Q: Which surface does this nanobody cover on its target, a LysR family transcriptional regulator from Gammaproteobacteria?

Target sequence: MDLRRFITLKTVVEEGSFLRASQKLCCTQSTVTFHIQQLEQEFSVQLFEKIGRRMCLTREGKKLLPHIYELTRVMDTLREAAKKESDPDGELRVVSGETLSLIHIGRCRRLEYSVD

Starting nanobody: QVQLVESGGGLVQAGGSLRLSCAASGRTISDFNMGWFRQAPGKEREFVAAIRSIGGRTYYADSVKGRFTISRDNAKNTVYLQMNSLKPEDTAVYYCAADDAVLGNLTEPEDYEYWGQGTQVTVSS

Predicted complex (target, then binder):
């Protein structure tokens, strides 16, 4: 399971928009949609439903979301534990690629906005 | 069903401060995006501030940025609007609103399902 898909879902719900999520994650809206679809297939659930003109989390989406937050929190805890154990004087070492999307690459390096 | 009741309005001199409260009953506010709107006589209802149910991201109209702060207290089931550096043009009836959609624009009145009765804020020169 690619953990980036969980971060994508978290970003969509926090930004309230697939477009803003794609901008924050430096990827296309098609990539955001694909990540959501893959999560839905993996868990055999719908995460979003349309009620009138509004897009809402489903009952299943609301139940899964706290667990997704816990997963991302544990990943952050793991990164912090690795730094403290590996560098007792407190200097930061870059330990994983997952950190790259969160360490503020000060601007998006990808041109996926133009590929859709 | 959720019921929303605003309070804290009143008369205040320019430069002063007020804190509006919106108490919810029937359901928990943690399920809702919450917004504040205002309407001056003869004008359309306009967006003031909003806070998302998930993640707590906040939004402000340009006219109030830096002066107003929206916040929530889930334990009291209440949303607040702290209004500082008040100006006469802030005079309006202020409405609390709630919506349980996850995606969408929080700045439009028609996107909110539940509304309070409003509280009057009057800022004198």
């Amino acid at each position: 399971m690619d953990l980036r898909r969980f971060i994508t879902l978290k970003t969509v719900v926090e930004e309230g928009s697939f477009l803003r999520a794609s901008q924050k994650l430096c990827c296309t809206q098609s990539t955001v949609t694909f990540h959501i679809q893959q999560l839905e297939q993996e868990f055999s659930v719908q995460l979003f439903e349309k009620i009138g003109r509004r897009m809402c989390l489903t009952r299943e989406g609301k139940k899964l979301l706290p667990h997704i937050y816990e997963l991302t929190r544990v990943m952050d805890t793991l990164r912090e534990a690795a730094k403290k154990e590996s560098d007792p004087d407190g200097e930061l070492r870059v330990v994983s690629g997952e950190t790259l999307s969160l360490i503020h690459i000060g601007r998006c390096r990808r041109l996926e906005y133009s590929v859709d | 069903q959720v019921q929303l009741v605003e309070s804290g309005g009143g008369l205040v001199q320019a430069g002063g401060s007020l804190r509006l409260s919106c108490a919810a009953s029937g359901r928990t506010i943690s399920d809702f995006n919450m917004g504040w709107f205002r309407q001056a006589p003869g004008k359309e209802r306009e967006f003031v501030a909003a806070i998302r149910s998930i993640g707590g991201r906040t939004y402000y109209a340009d006219s109030v940025k830096g002066r107003f702060t929206i916040s929530r207290d889930n334990a009291k089931n209440t949303v607040y609007l702290q209004m500082n550096s008040l100006k006469p043009e802030d005079t309006a009836v202020y409405y609390c609103a709630a919506d349980d959609a996850v995606l969408g624009n929080l700045t439009e009145p028609e996107d909110y399902e539940y509304w309070g009765q409003g509280t009057q804020v009057t800022v004198s020169s």

A: The modelled site spans helical residues around V13, K62 and Y69, strand residues F48 and R54 to L57, and adjoining loops. Numbering runs sequentially along each chain, without an antibody scheme. All structures and binding outcomes here are computed, with no experiment behind them. Each candidate makes replacements in the parent sequence, the best design so far.

Q: Suppose someone swaps A101F/N105Q into the binder's CDR3. Is that an upgrade?

A: The starting design has no reliable placement on the target, so its contacts are unknown. The prediction is a downgrade. The candidate cannot be placed either, leaving the loss unexplained.

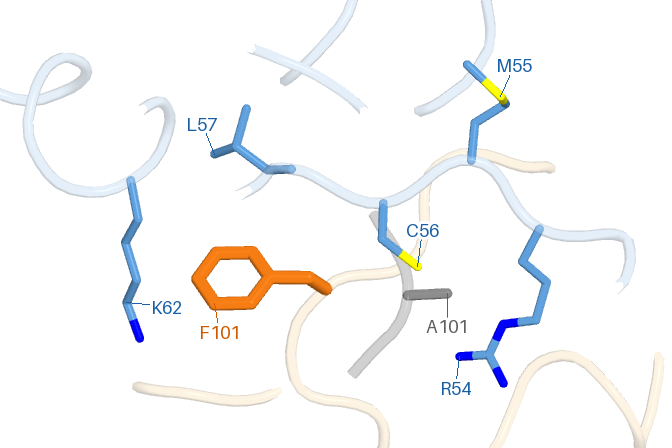
A101F near target R54, L57 and K62, with the old side chain gray, the new one orange and target residues blue. Here and below, any dashes link polar atoms that lie close in one sampled model; the text goes by what most predictions agree on, which may be fewer bonds.

Q: Does R52H/V102W, in CDR2 and CDR3, undermine the parent sequence?

A: Yes, predicted binding suffers. Neither version settles into a dependable pose, so there are no contacts to compare.

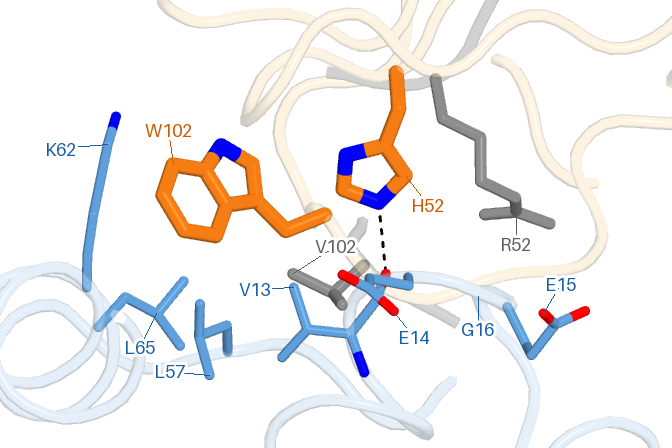
R52H/V102W with target V13 to G16, L57, K62 and L65.

Q: I need a binder at least as good as the parent sequence. Does A101F alone clear that bar?

A: No, it is predicted to fall short. The added aromatic ring leaves the pose uncertain.

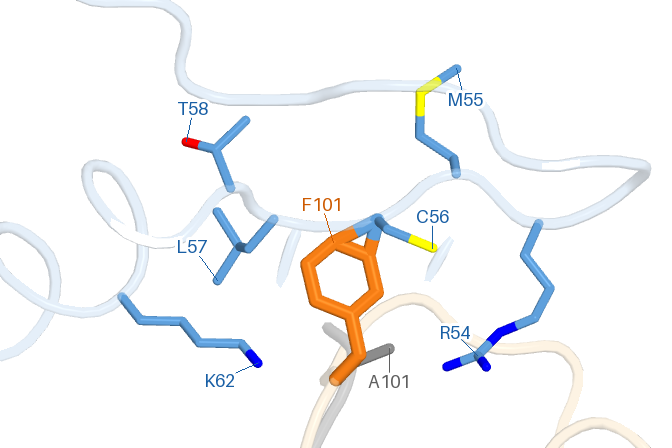
A101F near target R54 to T58, with the old binder laid onto the new pose.

Q: Is binding lower or higher after G55P in CDR2?

A: Lower, as modelled. Proline restricts a backbone that glycine leaves flexible, but without a trustworthy pose the cause stays open.

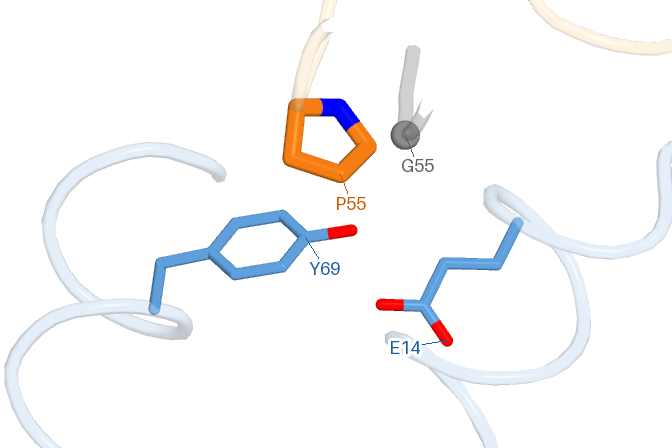
G55P beside target E14 and Y69.

Q: Should I prioritize N105Q alone?

A: There is no particular reason to, since predicted binding is about the same. The pose remains unresolved, and the parent sequence stays.

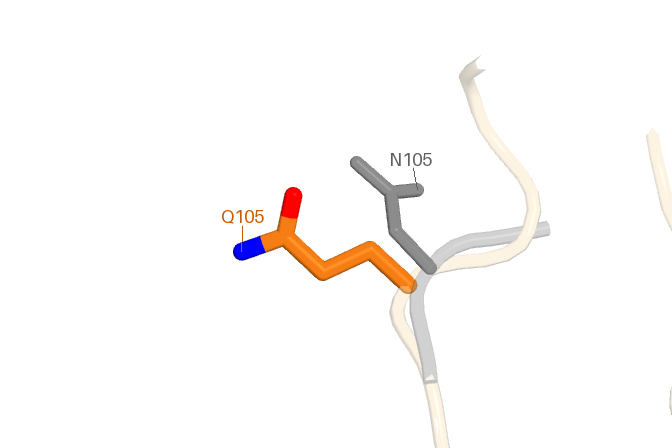
N105Q, with no target residue close enough to draw.

Q: Tell me what R52H/E110Q, in CDR2 and CDR3, does to affinity.

A: It lowers predicted affinity, again without a reliable pose. Both candidates containing R52H lose ground, though neither isolates it.

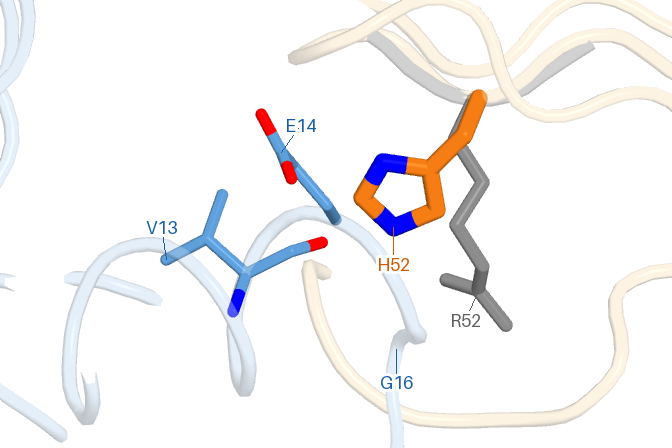
R52H near target V13, E14 and G16, with the old binder laid onto the new pose.

Q: Would swapping D100E/N105Q into CDR3 be an upgrade?

A: Yes, a predicted upgrade, and it becomes the parent sequence. A credible pose emerges, with binder E100 grazing target C56 and K62, while Q105 makes no lasting contact. Since N105Q alone changes little, D100E probably makes the difference, perhaps because the longer acid reaches toward the positive lysine.

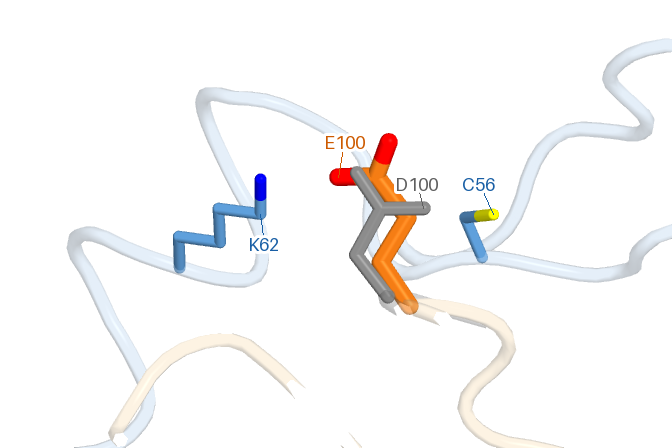
D100E beside target C56 and K62.

Q: Does S53W/A101F undermine what this parent sequence does well?

A: Beforehand, binder S53 in CDR2 has no stable partner, and A101 rests against target R54. The candidate builds on the predicted binding and is carried forward. W53 lies against target V13, L57, K62 and L65. F101 meets target T58, R59 and K62 and forms a backbone hydrogen bond with L57. Elsewhere, binder R52 gains a hydrogen bond to target V13, while binder D99 loses its salt bridge to target R54.

The rings plausibly bury more nonpolar surface. A101F alone fares worse in the starting design, so any benefit from it seems to depend on context.

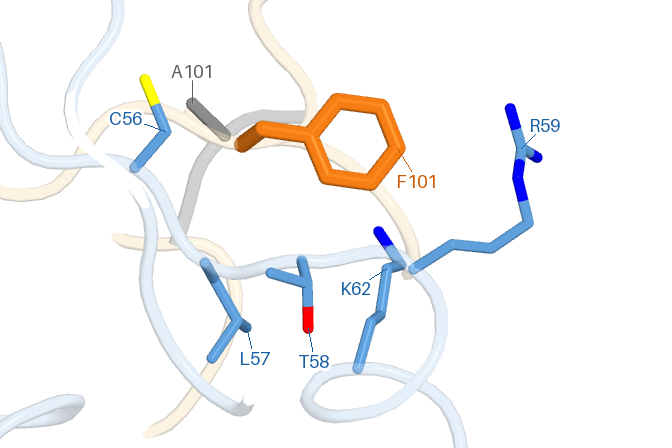
A101F near target L57, T58, R59 and K62, with the old binder laid onto the new pose.

Q: Does I54V/V102D at least match the new parent sequence?

A: Binder I54 sits against target V13, L65 and Y69, and V102 against target R54. The candidate falls far short in the prediction and loses its defined pose. Valine may underfill the hydrophobic patch, or aspartate may be costly to bury even beside arginine.

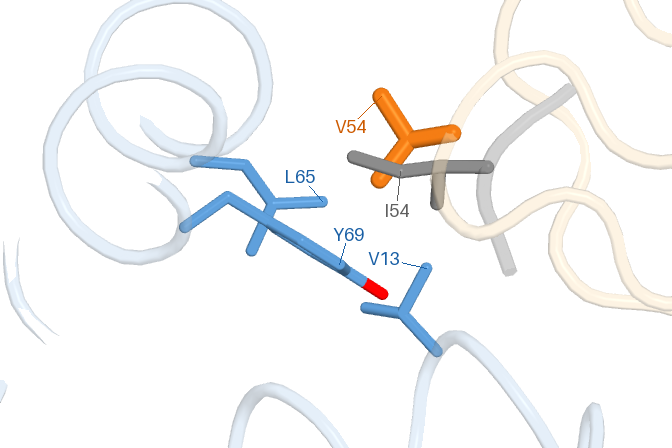
I54V among target V13, L65 and Y69.

Q: Is binding lower or higher with F101P/D111E?

A: Binder F101 holds that backbone bond to target L57, and D111, also in CDR3, forms a salt bridge with target R54. Computed binding is much lower, with no reliable pose. Proline lacks both the aromatic ring and a backbone NH, a plausible cause, although lengthening the acid could also matter.

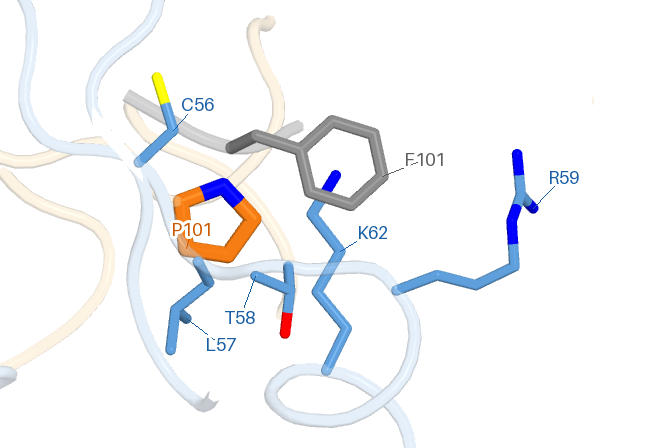
F101P beside target C56 to R59 and K62.

Q: Should D31V/R52N be high on my list to make?

A: Binder D31 in CDR1 has a backbone hydrogen bond to target K62, while R52 bonds to the backbone of target V13 and touches G16. Deprioritize it, as predicted binding falls sharply. V31 keeps its bond, but N52 has no steady partner, and binder R57 and L103 lose some packing. Lost reach at 52 or lost negative charge near target K62 could be responsible.

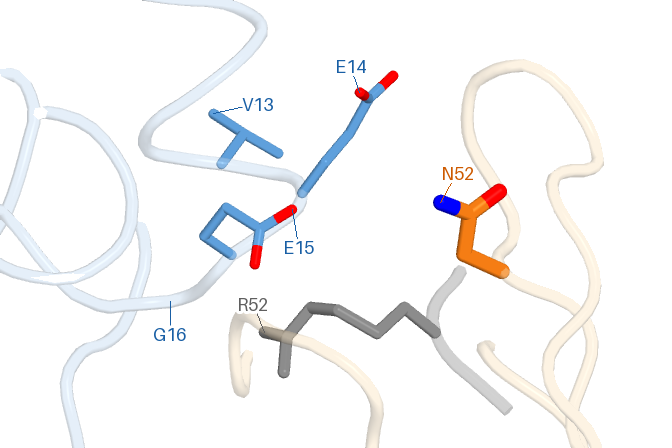
R52N near target V13 to G16.

Q: What does V102P do to affinity?

A: Binder V102 leans on target R54. The replacement greatly lowers expected affinity, and the pose becomes uncertain. Its neighbours F101 and L103 both bond to the target strand's backbone, so proline may distort that pairing.

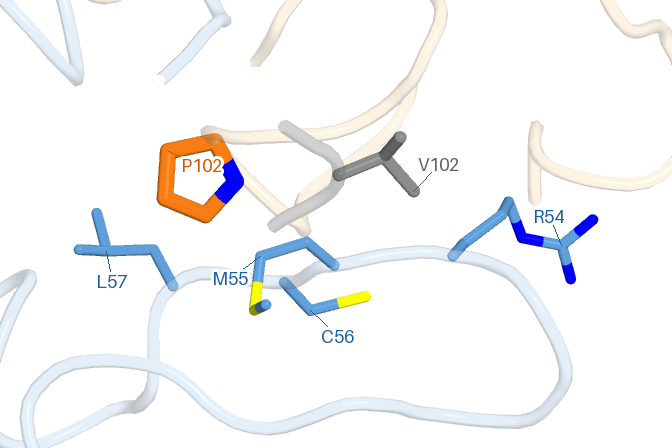
V102P near target R54 to L57, with the variant laid onto the earlier design's pose.

Q: Suppose someone swaps in F101S/L106A. Is that an upgrade?

A: Binder F101 lies against target T58, R59 and K62, whereas L106 in CDR3 has no persistent contact. This is a large predicted downgrade, with no dependable pose. Losing the ring is a likely reason, but L106 might support the loop itself.

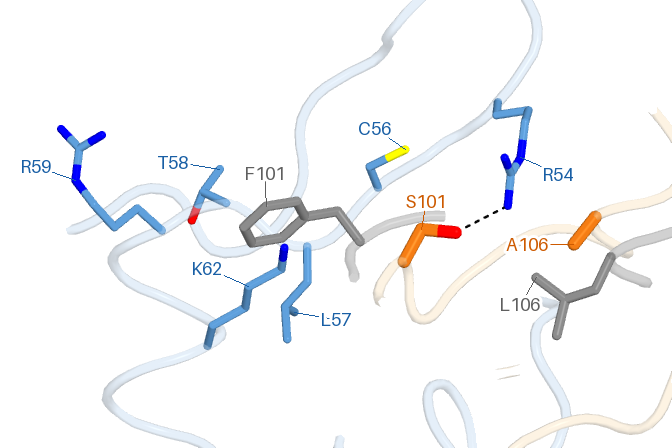
F101S/L106A with target R54, C56 to R59 and K62.

Q: Does Y59D/L103E undermine the parent sequence?

A: Binder Y59 in CDR2 hydrogen-bonds to the backbone of target E15. L103 nestles among target V12, G16, F18, F48 and M55, pairing backbones with M55. Yes, predicted binding is badly undermined, and no clear pose remains. The candidate probably puts charge into a greasy pocket and an acid beside an acidic patch, though the effects cannot be separated.

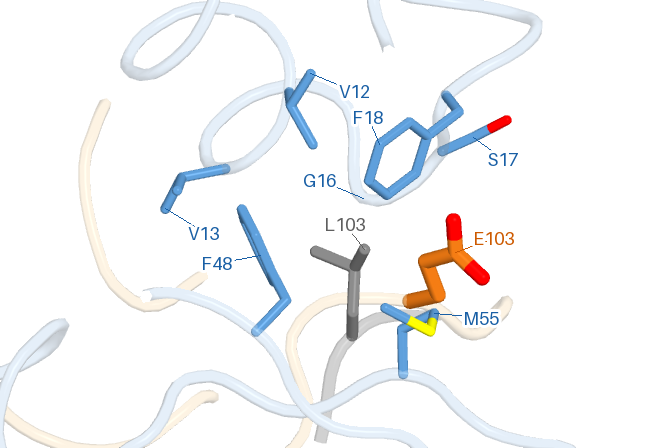
L103E among target V12, F18, F48 and M55.

Q: Is R57K/G104L at least as good as the parent sequence?

A: Binder R57 in CDR2 lies against target E14 and E15, forming a salt bridge with E15, and G104 in CDR3 shares a backbone hydrogen bond with target G16. No, the candidate is predicted to fall short. K57 only brushes the glutamates, and L104 touches target G16, F18 and M55 without that bond. The new packing apparently fails to repay the lost polar contacts.

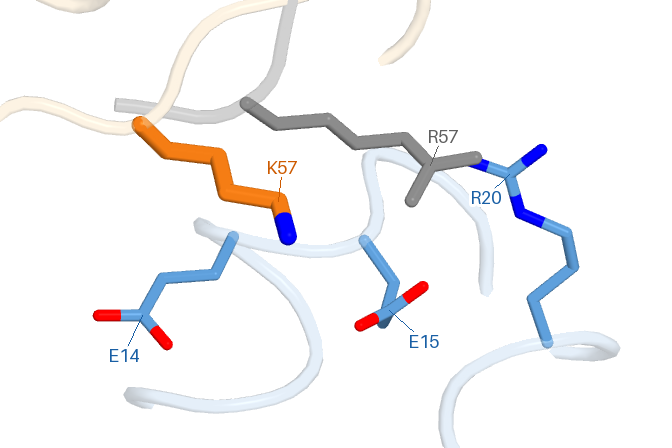
R57K near target E14, E15 and R20.

Q: Is binding lower or higher after G55P in the current parent sequence?

A: Binder G55 only skims target E14 and Y69. Predicted binding is higher, and the replacement is kept. P55 presses against both, while binder R57 gains a salt bridge to target E14 and binder R52 loses its bond to target V13. The same replacement hurts the starting design, so proline probably helps only once the loop is suitably positioned.

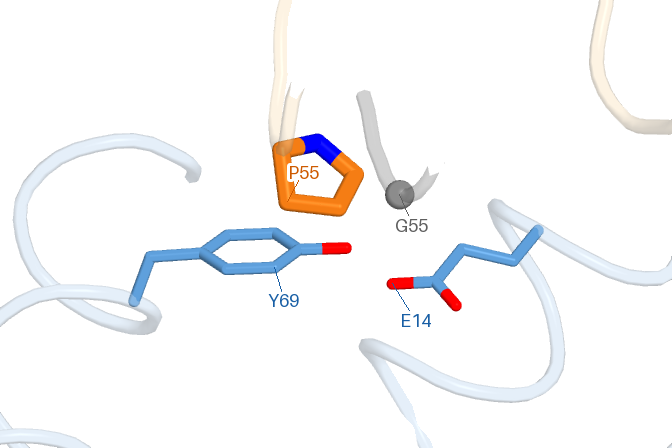
G55P with target E14 and Y69.

Q: Which design is best overall?

A: That candidate, carrying S53W/G55P/D100E/A101F/N105Q. Its predicted binding is far better than the starting design's, with moderate confidence in the interface.

Final sequence: QVQLVESGGGLVQAGGSLRLSCAASGRTISDFNMGWFRQAPGKEREFVAAIRWIPGRTYYADSVKGRFTISRDNAKNTVYLQMNSLKPEDTAVYYCAADEFVLGQLTEPEDYEYWGQGTQVTVSS

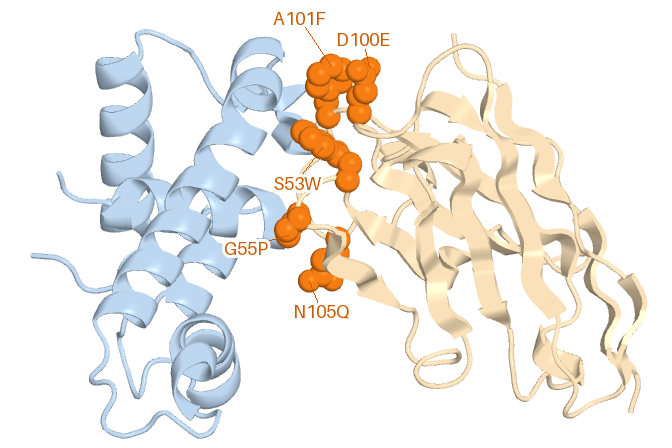
The whole final complex, with the target pale blue, the binder pale orange and side chains that differ from the start as orange spheres.

Q: What does this target want from a binder?

A: The predictions favor a CDR3 whose backbone bonds to the target: binder F101 to target L57, L103 to M55, and G104 to V13 in the final model. An aromatic at 101, a hydrophobic side chain at 103 and glycine at 104 suit this arrangement. In CDR2, they favor nonpolar W53, I54 and P55 along the target helix from K62 to Y69. Complementary charges surround these contacts, with binder D31 and E100 meeting target K62, binder R57 meeting target E14 and E15, and binder D111 meeting target R54.

They disfavor proline at binder position 102. Judging less certainly from paired replacements, they also discourage proline or serine at 101, acids at 59, 102 or 103, bulk at 104, and shorter side chains at 52, 54 or 57.